Interviewer: The target is a KaiB domain-containing protein from Rhodospirillales, possibly just one domain of it.

Its sequence is MLGRGRHRSLSPYGHIKLALFVDGGLLSTFVLKQVDDLKEEFDIQDDQLTTYNVRDDIEVAMEYNIIACPTLVRLDVRPPRFLIGELRNRAMVLAFLNINAADGKQG

The 75-residue minibinder starts as SLIEEIRRLALRLYELEEAGRIDEAKEVFREIRRLLKELAETPSPNGGYYLDSIDEDPFGDYVSFVADYERRLRQ

A model of the two together, with the target as the first chain:
Amino acid sequence: MLGRGRHRSLSPYGHIKLALFVDGGLLSTFVLKQVDDLKEEFDIQDDQLTTYNVRDDIEVAMEYNIIACPTLVRLDVRPPRFLIGELRNRAMVLAFLNINAADGKQG
Amino acid sequence: SLIEEIRRLALRLYELEEAGRIDEAKEVFREIRRLLKELAETPSPNGGYYLDSIDEDPFGDYVSFVADYERRLRQ
């Protein structure tokens, strides 16, 4: 029996929503390639990640208090979590993807 | 706060780069990187910052847009 959906590479990251903030410079090109690798490795779908160029989307960047590019944001947790940098440290990237939301809802 | 200080330094970095004062801009960027590390090391279980890598000799690209943001806040 073939499940077919997502090639049965069952990703524990199916719930993750990401925003990537870049500024269009040279570091942006490097990080975009890193994100492509990350999406393939962890089976993150295109609809799970939105890329913003802060020069084009300054209001969104201001809303999230983006202070540096590149920044990867976990939007599926409250409050959001921010990873600043070039995504070169795989241990840090993995820890970021495994962040659990604050528990309890009571604040 | 650390974020407000980082934003002020980013504006200074931008101004120094536009003036061609590259050595001074590099020193300002090193201070910004130090503050980013401090921000990431501050315990914040609800909305914390994480720092992956920022090379010691970066170009100004990490924070170049912040100058426009800071100008808007001053208005």

Where does it sit?

Designer: Binder residues 48 to 51 form a strand beside the target's R81 to I84 strand. Two binder helices meet target I67, while a binder loop reaches target D23, L27 and A68. All structures and outcomes here are computed, not measured. Each trial makes substitutions in the parent, the best design so far.

Interviewer: Is the Y50F, E70Y variant predicted to bind more weakly than the starting design, or more strongly?

Designer: Much more weakly, most likely. Losing the hydroxyl at binder position 50 preserves the strand pairing and most hydrophobic packing, but contact with target R81 goes. Binder Y70 newly reaches target I66, while binder S53 loses its backbone bond to target E86. These small shifts don't readily explain the drop. The parent stays.

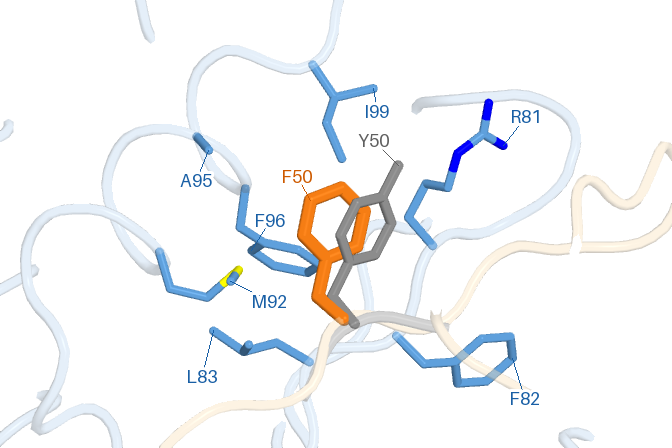
Y50F near target R81, L83, M92 and F96, with the old side chain gray, the new one orange and target residues blue. Each close-up shows one of several predicted models, with close polar atoms joined by dashes; a bond that most other predictions lack is treated as absent in the text.

Interviewer: Would G48V with S53G likely compromise the binder's hold?

Designer: Unlikely; it would probably tighten. Binder G48 has a backbone hydrogen bond to target F82. V48 keeps it, adds one to target P80 and rests against target R81. Valine favors strands, so it may steady the pairing. At binder position 53, glycine gives up the backbone bond to target E86, and binder D52 picks one up. Either substitution could be responsible, and both carry forward.

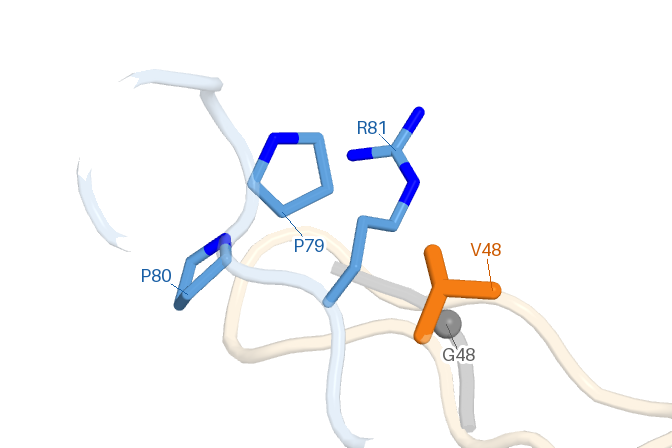
G48V beside target P79, P80 and R81.

Interviewer: In deciding what to keep, should we expect S44R with D61P to bind worse than the parent?

Designer: No, about the same. Binder position 44 only grazes target P79 as either residue, and proline at 61 drops a faint contact with target D23 and L27. Both loop positions look peripheral. The parent stays.

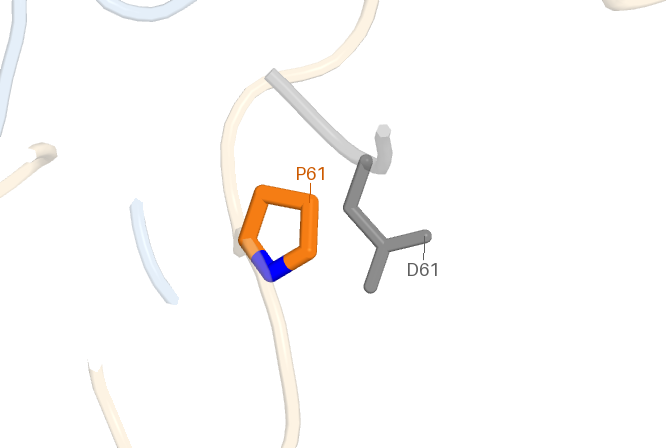
D61P, with the old binder laid onto the new pose and no target residue close enough to draw.

Interviewer: Judge L36V with Y62L: does predicted binding drop?

Designer: Yes, steeply, and no reliable pose emerges. In the parent, binder L36 rests on target I67, while binder Y62 lies against target L27 and P70 and hydrogen-bonds to target E86. Valine is shorter than leucine, and leucine lacks tyrosine's ring and hydroxyl, so either patch could suffer. Neither is kept.

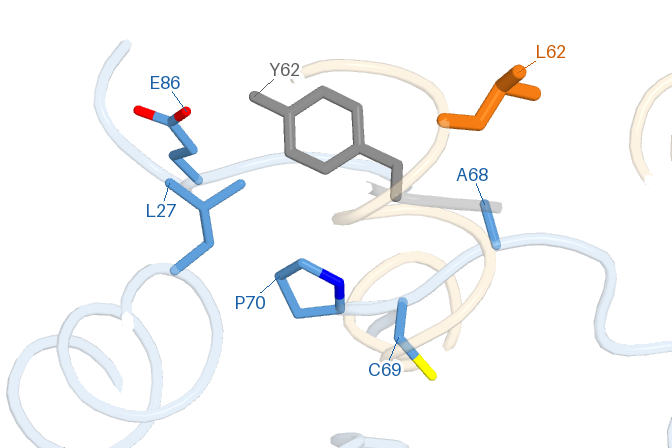
Y62L laid onto the parent's pose, near target L27, P70 and E86.

Interviewer: Does L51E with V63Y weaken or strengthen predicted binding?

Designer: It weakens it greatly in the prediction, leaving the placement uncertain. Binder L51 covers target I84, a hydrophobic contact that a charged glutamate would probably suit poorly. Binder V63 only brushes target I67 and A68, though a bulky tyrosine might crowd the loop. Both are dropped.

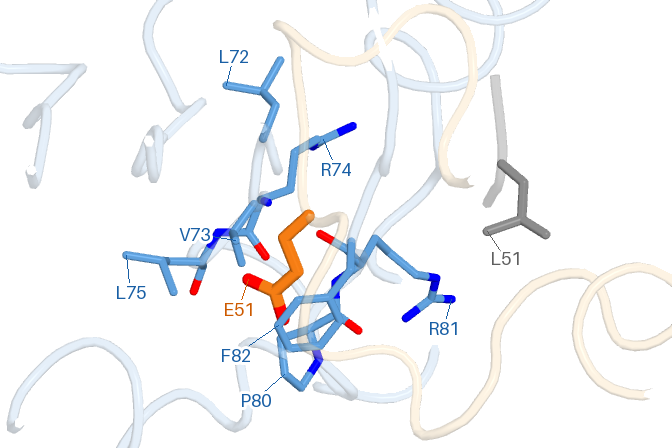
L51E laid onto the parent's pose, near target L72, R74 and F82.

Interviewer: How do R7L and D52H affect the computed favorability of binding?

Designer: It is predicted to fall sharply, with no dependable complex. Helix residue R7 of the binder only skims the target around I67 in this parent. Binder D52, however, hydrogen-bonds to the backbone of target L87, R88 and N89. A carboxylate suits backbone NH groups, and histidine may be a poor replacement. The parent stays.

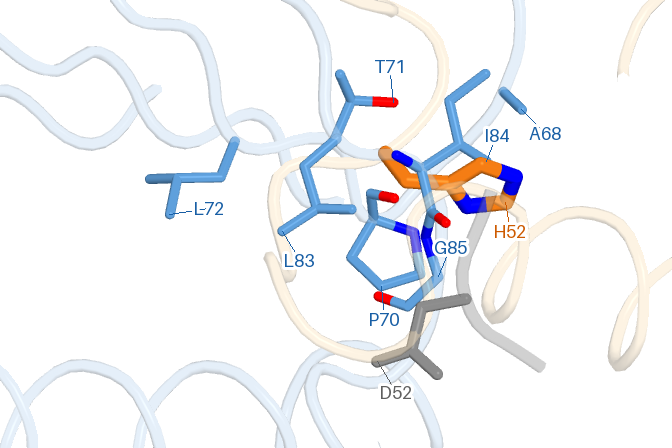
D52H laid onto the parent's pose, near target L83, I84 and G85.

Interviewer: Is D52N with V63R expected to bind more weakly or more strongly?

Designer: Far more weakly, most likely, and the model can't place it with confidence. Asparagine keeps aspartate's size but loses the charge facing that target loop. Arginine also adds bulk and positive charge beside target I67 and A68, so the cause is unresolved. Neither stays.

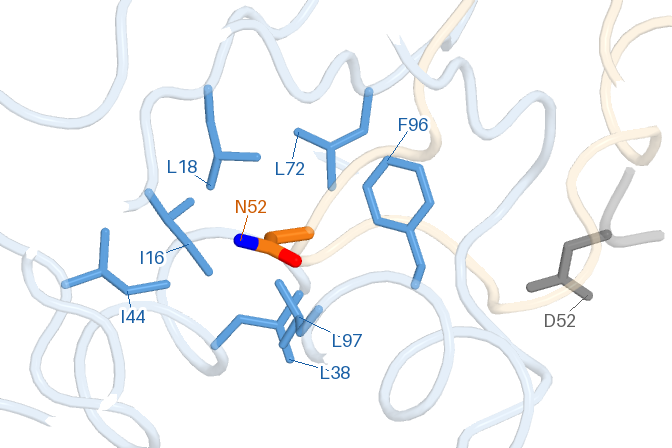
D52N laid onto the parent's pose, with target L72, F96 and L97 among the residues drawn.

Interviewer: Would L36P with D68I likely compromise the hold?

Designer: Yes, probably severely; there is no trustworthy pose. Proline may disrupt the binder's second helix where L36 meets target I67. Isoleucine cannot keep the salt bridge from binder D68 to target R55. We keep the parent.

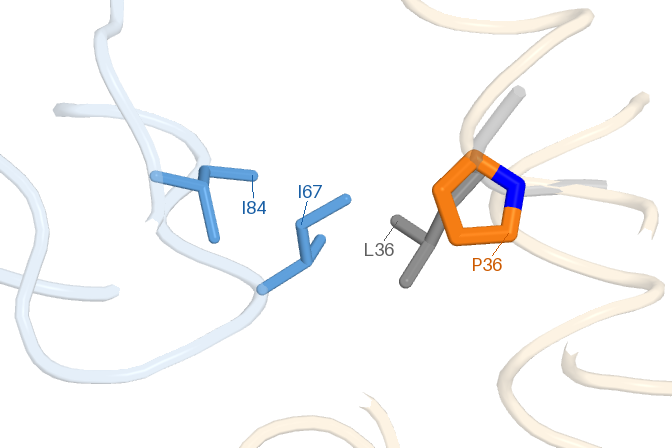
L36P laid onto the parent's pose, near target I67 and I84.

Interviewer: Should we expect I6R with D52N to bind worse?

Designer: Yes, much worse, with no convincing arrangement. Binder I6 helps cover target I67, and arginine brings charge into that hydrophobic contact. Binder position 52 again loses its carboxylate, but again with a second substitution that could explain the result. Both are discarded.

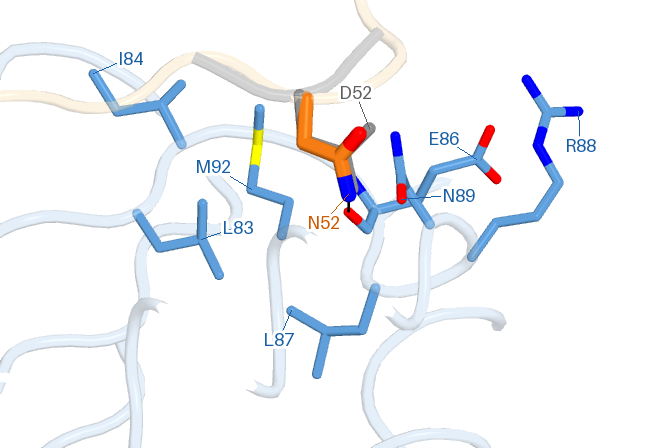
D52N near target L87, R88, N89 and M92.

Interviewer: Judge D52E with E70Y: does predicted binding drop?

Designer: No, it climbs. Binder E52 keeps the backbone bonds to target I84 and E86 and now leans on E86, but loses the bonds to target L87 through N89. Those are evidently dispensable here, although the retained charge may matter. On the binder's third helix, position 70 goes from no lasting contact to a tyrosine against target I58, plausibly covering hydrophobic surface. Binder S64 also gains bonds to target D23 and C69 as binder Y62 loses contacts. The pair becomes the new parent.

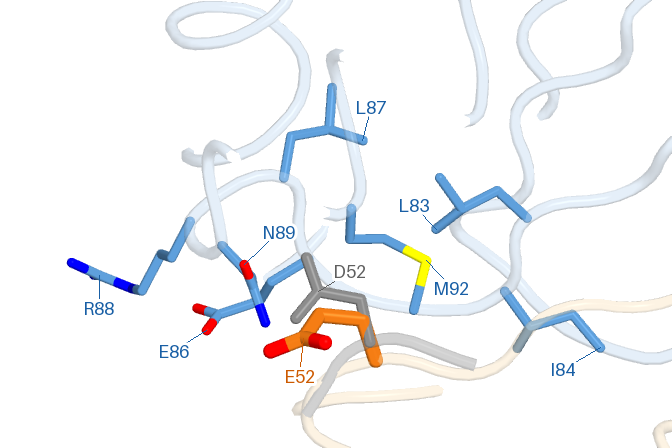
D52E near target I84, E86, N89 and M92.

Interviewer: Do Y50F, S64F and A67P together weaken or strengthen modelled binding?

Designer: They are predicted to strengthen it. Binder F50 keeps tyrosine's contacts and adds target A95, in a largely nonpolar patch that should suit a plain ring. Binder F64 trades serine's hydrogen bond to target D23 for packing against target D23, V54 and C69. Binder P67 newly grazes target M62 and may stiffen its loop. All three carry forward, with credit unassigned. Y50F and E70Y now coexist despite their poor predicted showing in the first trial, so context appears to matter.

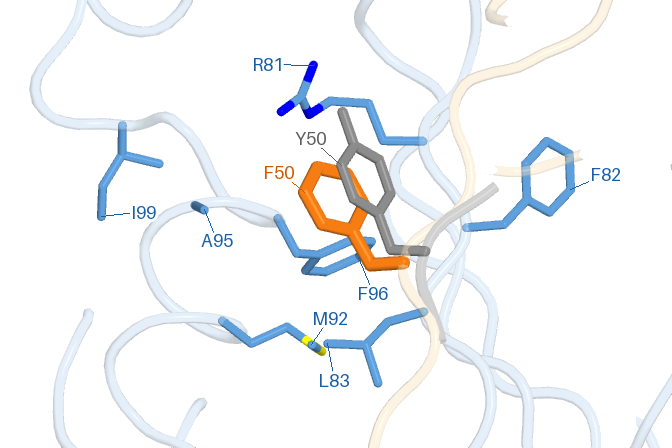
Y50F near target L83, M92, A95 and F96.

Interviewer: How do R7N and V63R affect the computed favorability of binding?

Designer: It goes down in the prediction. In this parent, binder R7 lies against target M62 and hydrogen-bonds to the backbone of target I66. The shorter asparagine does neither. The pose shifts, and binder R63, replacing a lightly touching valine, takes over the backbone bond to target C69 from binder F64. The parent stays.

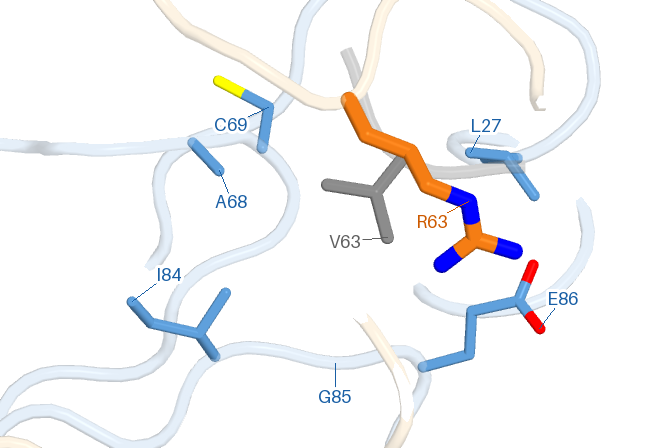
V63R near target L27, A68, C69 and I84.

Interviewer: Is E18D with V66N predicted to bind more weakly or more strongly?

Designer: Probably neither; roughly equal. Binder position 18 is off the interface either way. The binder's polar N66 loses valine's packing on target I66, I67 and A68, and its backbone bond to I67. New contacts from binder Y62 to target I84 and G85 may compensate. With no gain, neither is adopted.

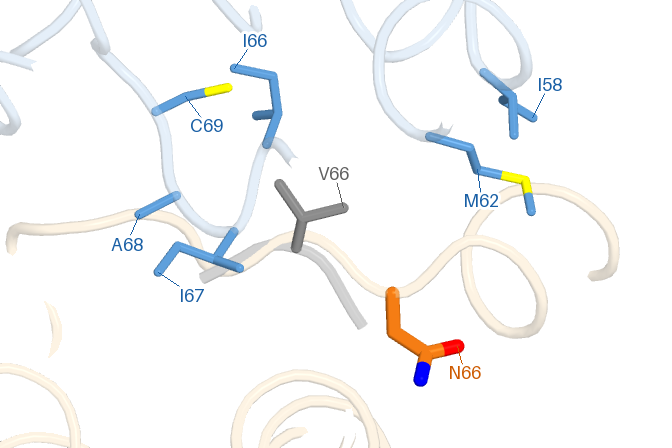
V66N near target I66, I67 and A68.

Interviewer: Would I6L with E18D be expected to compromise the hold?

Designer: Yes, likely. Binder L6 still meets target I67, and binder D18 still has no steady partner. Binder R7 loses target M62, and binder F64 loses target D23 and C69, but similar losses in the previous trial had no net predicted cost. Leucine's different branching may fit less well, though the contacts don't settle it. The parent stays.

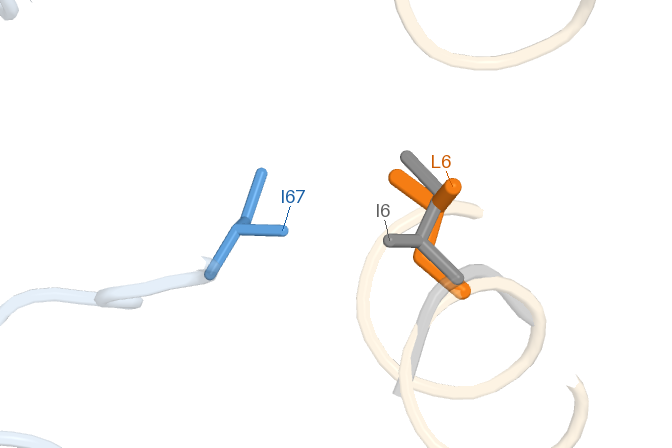
I6L beside target I67.

Interviewer: Should we expect D23E with I54P to bind worse?

Designer: Yes, worse than the parent. Neither binder position holds a steady contact before or after. Yet binder I6, R7 and F50 lose target I67, M62 and M92, respectively. The effect seems indirect, perhaps through proline restricting the loop after the binder's strand. Both are dropped.

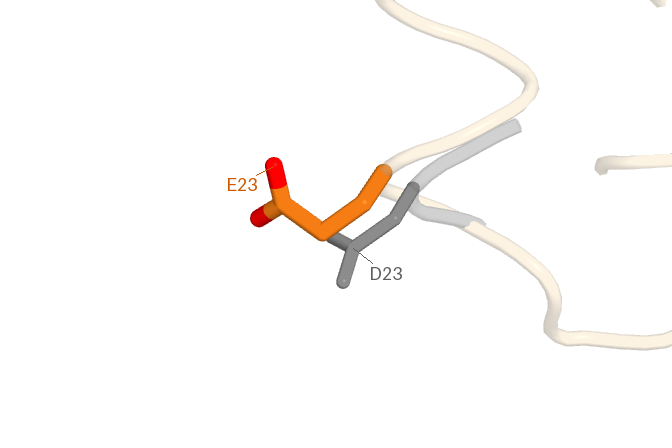
Binder D23E, with no target residue close enough to draw.

Interviewer: Judge R7N, I54P and V63R together: does predicted binding drop?

Designer: Yes, heavily. Binder N7 again loses target M62 and I66, binder R63 bonds to the backbone of target C69, and the pose moves. Binder F50 slips off target M92 and A95. This fares worse than R7N with V63R, suggesting that I54P adds a cost without touching the target. The parent stays.

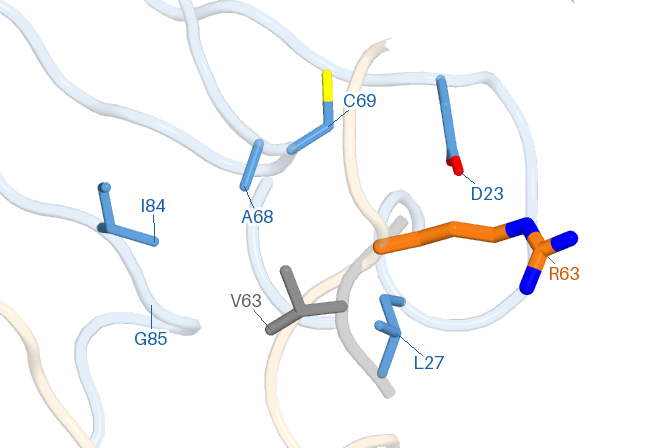
V63R near target D23, L27, A68 and C69.

Interviewer: Does I54P with V63R weaken or strengthen modelled binding?

Designer: It is predicted to weaken it, though less than the triple substitution. Binder R63 again bonds to target C69, binder P54 stays out of contact, and binder I6 and F50 lose target I67 and M92. The only sequence difference from the triple is binder R7, which suggests that arginine helps even when its packing on target M62 is lost. Neither substitution is kept.

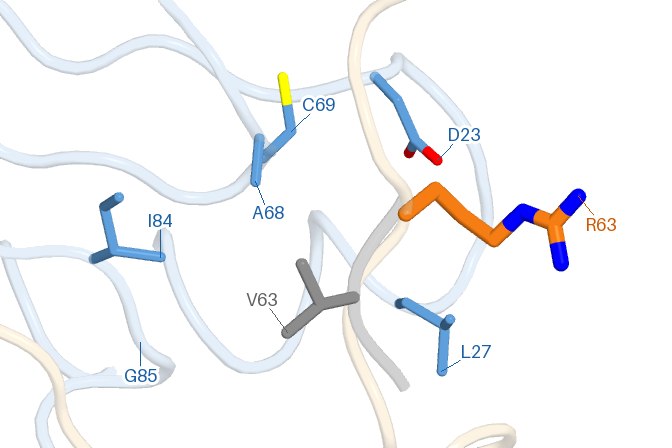
V63R near target A68, C69, I84 and G85.

Interviewer: Which design comes out best overall?

Designer: The one from trial 11, carrying G48V, Y50F, D52E, S53G, S64F, A67P and E70Y. It has a confidently modelled interface and is predicted to bind far better than the start.

Its sequence is SLIEEIRRLALRLYELEEAGRIDEAKEVFREIRRLLKELAETPSPNGVYFLEGIDEDPFGDYVFFVPDYYRRLRQ

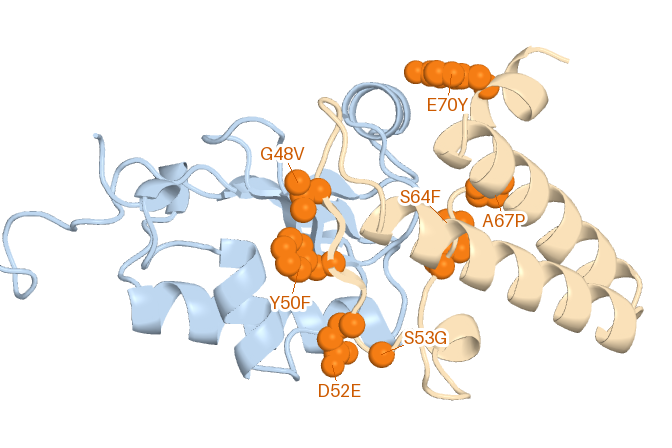
The whole final complex, with the target pale blue, the binder pale orange and side chains that differ from the start as orange spheres.

Interviewer: What does this target want from a binder?

Designer: The predictions favor a strand paired with target P80, F82 and I84, carrying binder V48, an aromatic ring at 50 against target L83, M92 and F96, and hydrophobic L51 over target I84. An acidic residue follows at binder position 52.

They also favor surrounding target I67 with hydrophobic binder residues I3, I6 and L36, with the long R7 reaching target M62 and I66. Aromatic rings complete the interface: binder Y62, F64 and F65 on target L27, V54 and A68, and binder Y69 and Y70 on target I58 and M62. Binder V66 adds packing but appears replaceable.

They argue against shortening binder R7 to asparagine or putting proline at 54. Less certainly, since the substitutions came in combination, they disfavor charge at binder positions 6 and 51, valine or proline at 36, loss of the acid at 52, and bulky residues at 63.